Design review of a nanobody against an Acaryochloris DUF1830 protein

Target, a DUF1830 domain-containing protein from Acaryochloris, or possibly one domain of it: MIKTLESQPTQLTFCSYCNPSPRVQVVRITNIKNWYFERVVFPQQTLVFDAPRTAHLEIHSSEIATAIQVDCIPCRRLAVKTV

Starting nanobody: AVQLQASGGGFVQPGGSLRLSCAASGFTFSNYIMGWFRQAPGKEREFVSAIISSSGRTYYADSVKGRFTISRDNSKNTVYLQMNSLRAEDTATYYCARGLAMYIRGGDPTFEADVWGQGTQVTVSS

The predicted pose of the binder on its target:
């Protein structure tokens, strides 16, 4: 039997990302099949979201004319700790 | 088709309580942040409350904090808003919504909803 992880509901992790730069960023997740996520994050703005545990958040920074990917962060490293 | 059906609105006196419900269908409810917005006549829609699926973490606009409680039941695909100590300024059409993310900045959280329910009217008046 194939391990049923491929057919199981996705386990989600609650994540937080803050744009630390003075530039507008676009963040996106592209490494999870059928998971479409892309958001604009202004300087010092904090975005909270659920993501699959294996997701990676790509960070694209606005330069003069076009956005350039400047980072790729595993979402598990963005997990919010319970208070 | 994706649907959100809000209900539970009505007329209530100041200091009273109402419980709103929003039943969801046509999507994987547990993948989404669920929230409530409201809109008074002549005003822009404003954020009221949201609840995260994975953690159950809740967020409230300052104007309702301590009076309103959001909850969700993923087994029933339903989100609730318990509204206590109602005031005249709470009079509005209340909308439930779903989204994938929300912004937290400077105290008043907000999120971009991608699907809206039909509203339910709440009128607080003597």
């Amino acid at each position: 039997m194939i391990k049923t992880l491929e057919s199981q509901p996705t386990q989600l992790t609650f994540c937080s990302y803050c744009n630390p730069s003075p530039r507008v960023q676009v963040v996106r997740i592209t490494n999870i099949k059928n998971w479409y996520f892309e958001r604009v994050v202004f300087p010092q703005q904090t975005l909270v979201f659920d993501a699959p545990r294996t997701a990676h958040l790509e960070i694209h920074s606005s330069e003069i004319a076009t956005a350039i990917q400047v980072d790729c962060i595993p979402c598990r490293r963005l997990a919010v700790k319970t208070v | 088709a994706v649907q959100l059906q809000a209900s539970g609105g009505g007329f209530v006196q100041p200091g009273g309580s109402l419980r709103l419900s929003c039943a969801a269908s046509g999507f994987t409810f547990s993948n989404y942040i669920m929230g409530w917005f409201r809109q008074a006549p002549g005003k822009e829609r404003e954020f009221v409350s949201a609840i995260i699926s994975s953690s159950g973490r809740t967020y409230y606009a300052d104007s309702v904090k301590g009076r309103f409680t959001i909850s969700r039941d993923n087994s029933k695909n339903t989100v609730y808003l318990q509204m206590n100590s109602l005031r005249a300024e709470d009079t509005a059409t209340y909308y439930c919504a779903r989204g994938l993310a929300m912004y937290i900045r400077g105290g008043d959280p907000t999120f971009e909803a991608d699907v809206w329910g039909q509203g339910t009217q709440v009128t607080v008046s003597s």

The site was mostly a surface of target β-strands. The nanobody's CDR3 paired backbone to backbone with target T46 and V48, while its side chains reached F37, R39, Q45 and L47. CDR2 covered target L12, F14 and D50, and CDR1 met the target loop residue W35. Numbering is sequential along each chain and follows no antibody scheme.

All structures and outcomes here came from computational prediction, and binding was never measured. A script chose the replacements, all in the nanobody, and each candidate was compared with the baseline, the best design up to that point.

1. E112D, in CDR3, was predicted to stabilize the complex. Glutamate had formed a salt bridge with target R39, and aspartate kept it while also resting against the arginine. The shorter side chain may have made a more compact charge pair. This candidate became the baseline.

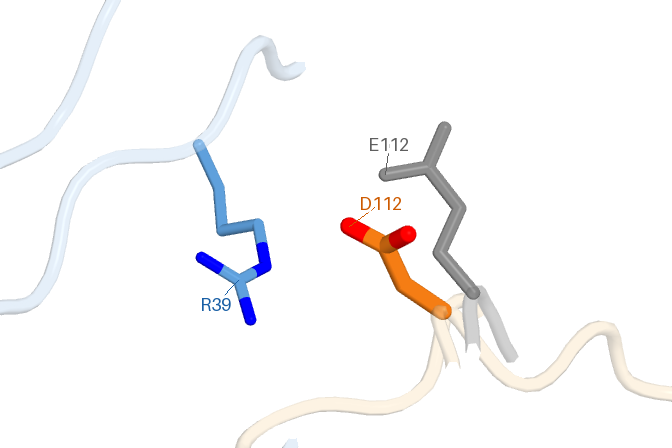
E112D beside target R39, with the old side chain in gray, the new one in orange and the target in blue. These views use one predicted model apiece and draw its polar contacts as dashes; the text counts only contacts that most of the models share.

2. Y59L, in CDR2, was predicted to bind far worse and was dropped. The tyrosine had only grazed target F14 and V48, yet with leucine the nanobody could not be placed reliably. Such marginal contacts did not explain so large a loss.

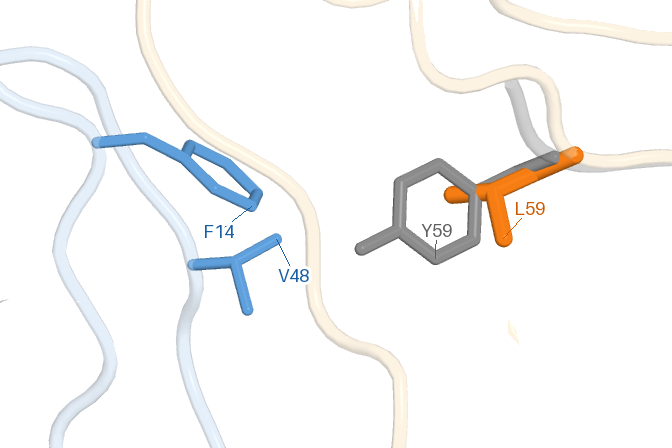
Y59L with target F14 and V48.

3. S54Y, in CDR2, was expected to hurt badly and was rejected. Serine had sat against target L12 and hydrogen-bonded to D50 through both backbone and side chain. The candidate gave no dependable complex, perhaps because a bulky ring could not fit where the small hydroxyl had reached the carboxylate.

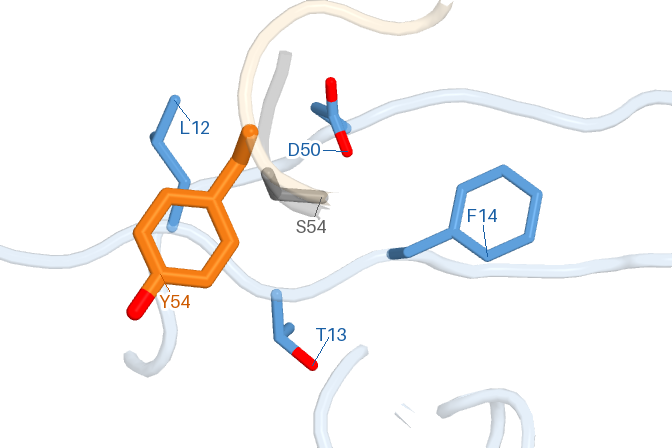
S54Y with target L12, T13, F14 and D50.

4. With S53R, in CDR2, the modelled interaction got weaker. Arginine traded a backbone hydrogen bond to target D50 for a salt bridge, and also bonded to the target L12 backbone. However, nanobody S54 lost its L12 contact and its backbone bond to D50, and N31 moved from target W35 to L12. That rearrangement probably cost more than the charge pair gained, and serine stayed.

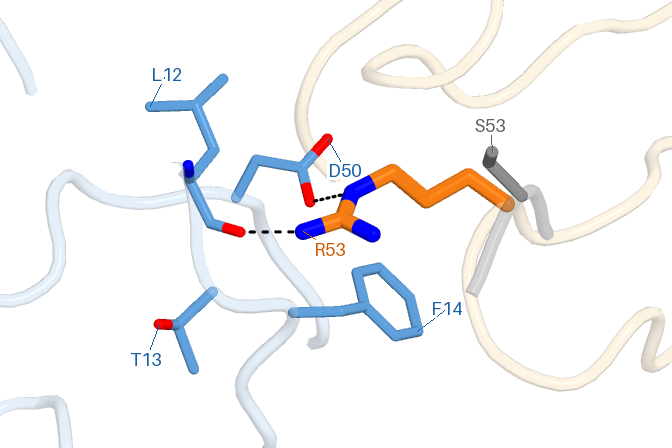
S53R with target L12, T13, F14 and D50, the old binder laid onto the new pose.

5. Y59V/I104Y was predicted to destabilize the complex severely. In CDR3, I104 had paired with the backbone of target T46 and leaned on V48, while Y59 lay at the edge of the site. No reliable arrangement emerged, this pair alone could not show which replacement was responsible, and neither was kept.

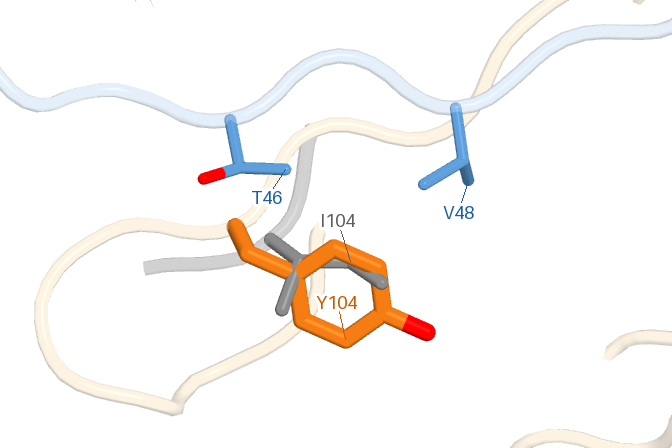
I104Y with target T46 and V48.

6. Y103F, in CDR3, was predicted to diminish binding. The ring still lay against target Q45 and L47, but the hydrogen bond to the V40 backbone and the contact with R39 disappeared. Since only a hydroxyl had been removed, that group likely helped anchor the ring. Tyrosine was retained.

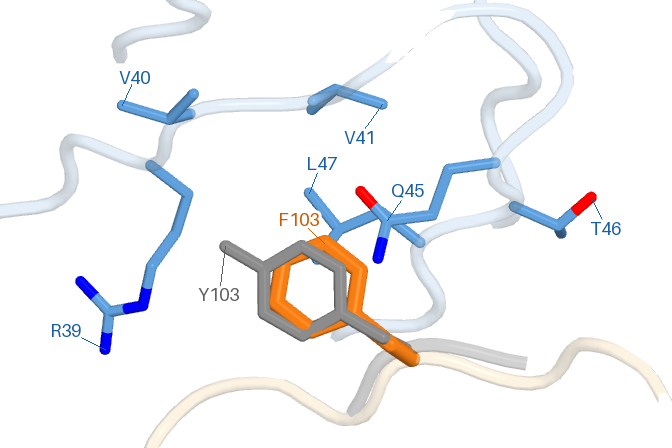
Y103F with target R39, V40, V41, Q45, T46 and L47.

7. Y103R/I104D made the modelled interaction much weaker and was discarded. The original residues had covered target L47 and V48 and bonded to the backbone at V40 and T46; the candidate had no trustworthy placement. Charged side chains plausibly suited this hydrophobic stretch poorly, though their separate effects were unknown.

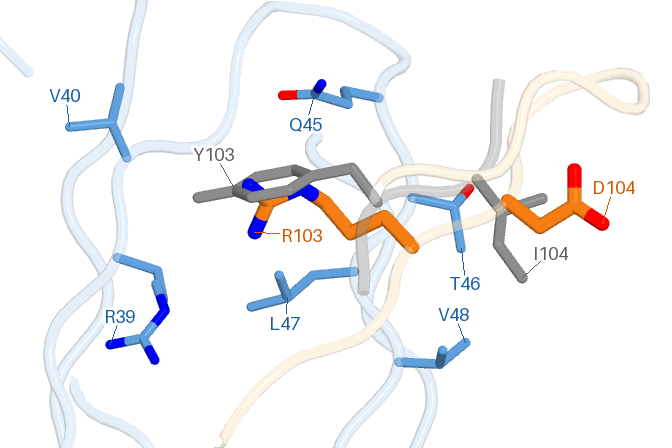
Y103R/I104D laid onto the earlier design's pose, with target R39, V40, Q45, T46, L47 and V48.

8. S55P/R105H was expected to hurt. In CDR2, position 55 left target F14 for T82. In CDR3, histidine lay against target Q44 and Q45, whereas arginine had bonded to the P43 backbone. Nanobody I33 gained target F14, but N31 shifted from W35 to L12, which S54 no longer touched. Proline may have distorted CDR2, but it was never tried alone. The baseline stood.

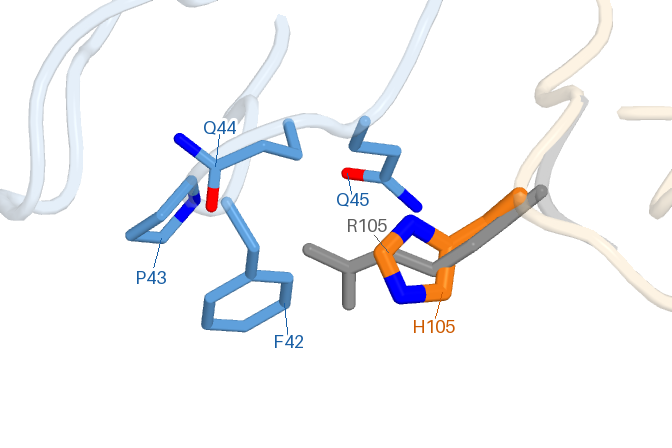
R105H with target F42, P43, Q44 and Q45.

9. Y59V on its own was predicted to diminish binding sharply and was set aside. As with leucine, no credible complex formed, which tyrosine's faint contacts with target F14 and V48 did not account for. This replacement could therefore have caused the whole loss in candidate 5, leaving I104Y unresolved.

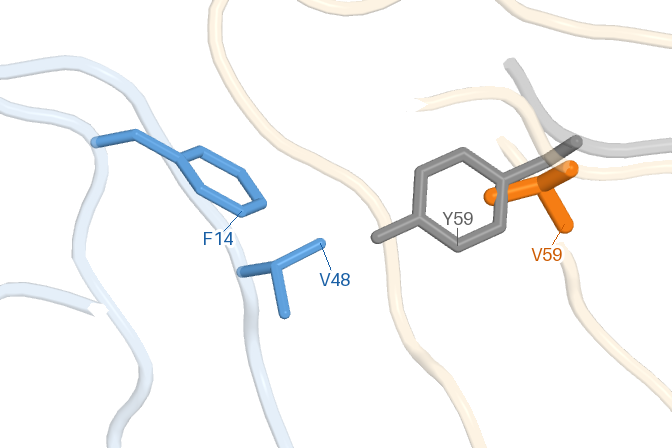
Y59V with target F14 and V48.

10. L100A/R105G, both in CDR3, was predicted to boost binding. Alanine kept leucine's contact with target F37 and added K3, while glycine gave up the bond to target P43 and made no lasting contact. Less bulk or a more flexible backbone may have let the loop settle, though neither replacement could be credited alone. Both entered the baseline.

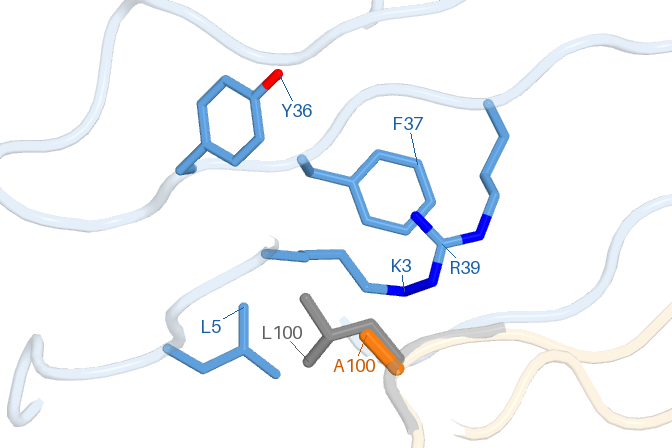
L100A with target K3, L5, Y36, F37 and R39.

11. N31Y/D112W was predicted to bind much worse and was not kept. In CDR1, N31 had touched target L5 and W35 and bonded to the L5 backbone, while D112 had paired with target R39. The candidate found no convincing position. Losing the salt bridge was a plausible cause, as was crowding by either ring.

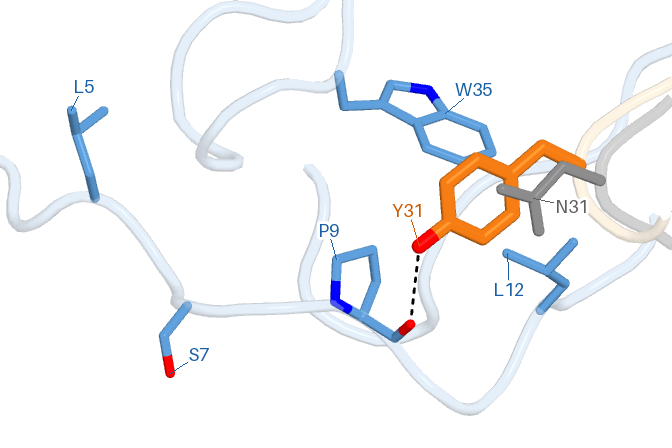
N31Y with target L5, S7, P9, L12 and W35.

12. With I52F, in CDR2, the modelled interaction got stronger. Isoleucine had reached only target F14, whereas phenylalanine spanned F14, V48 and F49. Wider coverage of this hydrophobic, partly aromatic patch apparently outweighed the loss of the backbone bond from nanobody S54 to target D50. The replacement was carried forward.

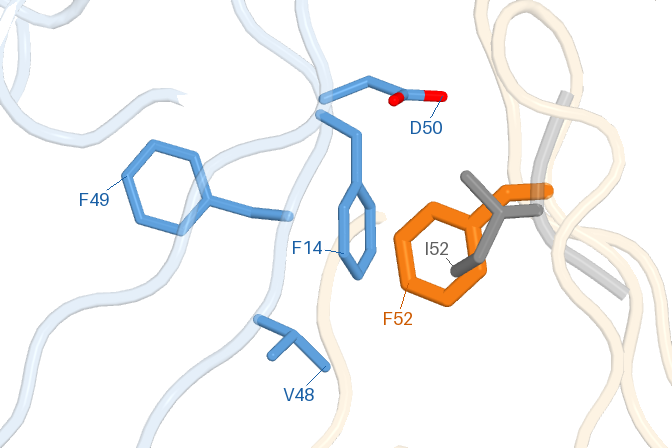
I52F with target F14, V48, F49 and D50.

13. I104Q/D112Q was expected to hurt greatly, and the baseline was unchanged. One glutamine replaced a hydrophobic side chain lying on target T46 and V48, and the other removed the charge facing R39. Either could have explained why no reliable complex was found.

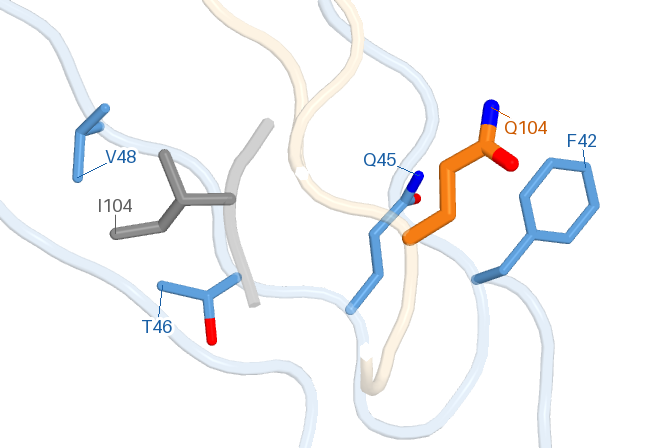
I104Q laid onto the earlier design's pose, with target F42, Q45, T46 and V48.

14. Y59E left predicted binding about the same and was not adopted. Glutamate made no persistent contact. Nearby, S53 and S54 gained hydrogen bonds to target D50 and the F14 backbone, respectively, while S55 lost F14. The contacts did not explain why glutamate was tolerated when leucine and valine were not, although the baseline had changed since those candidates.

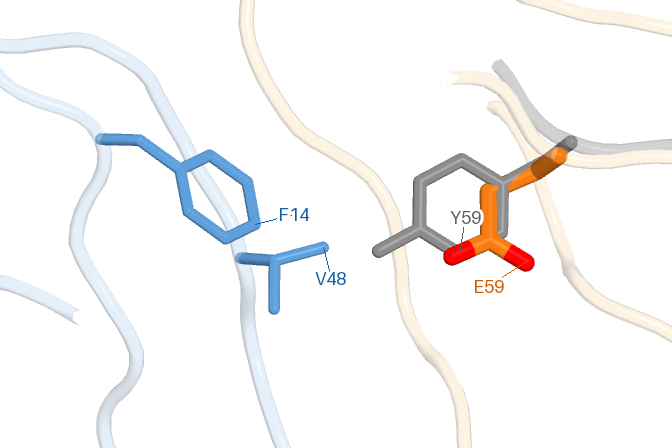
Y59E with target F14 and V48.

15. S53T was expected to make little difference, so serine remained. It had only brushed target D50, and threonine held no consistent contact. Nanobody S54 and S55 stopped resting on target L12 and F14, suggesting that those contacts mattered little in this baseline.

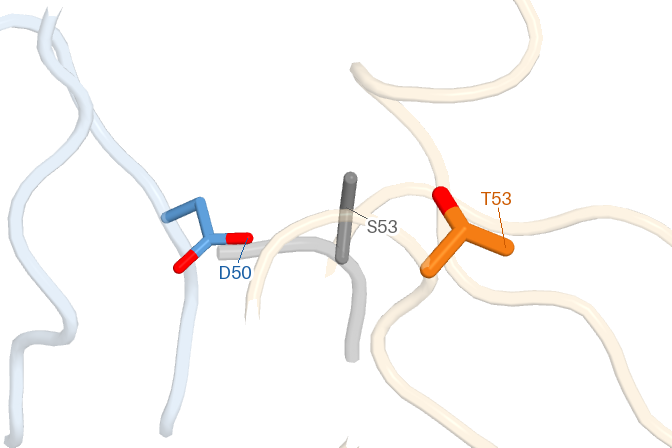
S53T with target D50.

16. A100W/M102H, in CDR3, was predicted to destabilize the complex greatly and was rejected. A100 had sat against target F37, and M102 had paired with the V48 backbone. The candidate could not be positioned with confidence. Tryptophan may have crowded F37, or histidine may have upset the strand pairing.

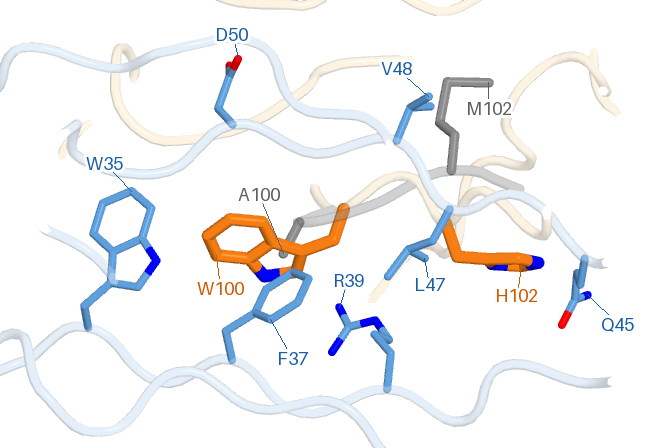
A100W/M102H laid onto the earlier design's pose, with target W35, F37, R39, Q45, L47, V48 and D50.

17. F52L was predicted to bind worse. Leucine kept target F14 and F49 but touched D50 in place of V48. New hydrogen bonds from nanobody S53 and S54 did not compensate. Like isoleucine, leucine missed V48, which suggested that the ring's reach mattered. Phenylalanine stayed.

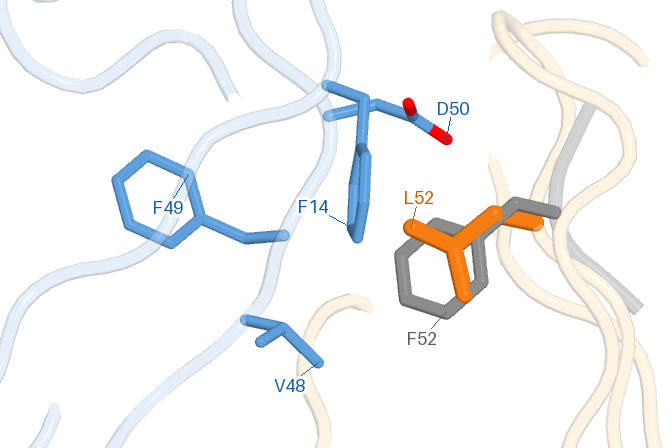
F52L with target F14, V48, F49 and D50.

The best design was candidate 12, carrying I52F/L100A/R105G/E112D. It was predicted to bind far better than the starting nanobody, with moderate confidence in the modelled interface.

Final sequence: AVQLQASGGGFVQPGGSLRLSCAASGFTFSNYIMGWFRQAPGKEREFVSAIFSSSGRTYYADSVKGRFTISRDNSKNTVYLQMNSLRAEDTATYYCARGAAMYIGGGDPTFDADVWGQGTQVTVSS

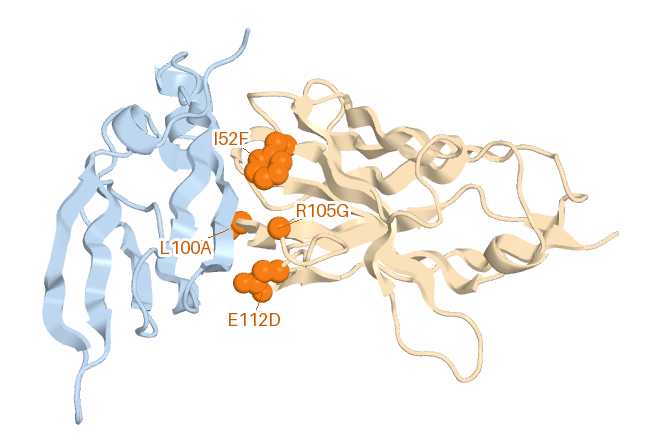
The whole final complex, with the target in pale blue, the nanobody in pale orange and the side chains that differ from the start as orange spheres.

The predictions favored a CDR3 that paired with the target strand, through the backbones of M102 and I104 against target V48 and T46. They favored tyrosine at 103, with its ring on target Q45 and L47 and its hydroxyl bonded to the V40 backbone, and a short acidic residue at 112 facing target R39. Small residues at 100 and 105 helped as a pair. Hydrophobic I104 appeared to suit target V48, though it was never replaced alone. In CDR2, the preference was for an aromatic ring at 52 across target F14, V48 and F49, with small polar residues at 53 and 54 near D50.

The predictions argued against arginine at 53, tyrosine at 54, removal of the hydroxyl at 103 and, for unclear reasons, leucine or valine at 59. They also disfavored the combinations that put proline at 55, enlarged 100, charged 103 and 104, or removed the acid at 112. New polar contacts did not by themselves improve predicted binding when existing packing was lost.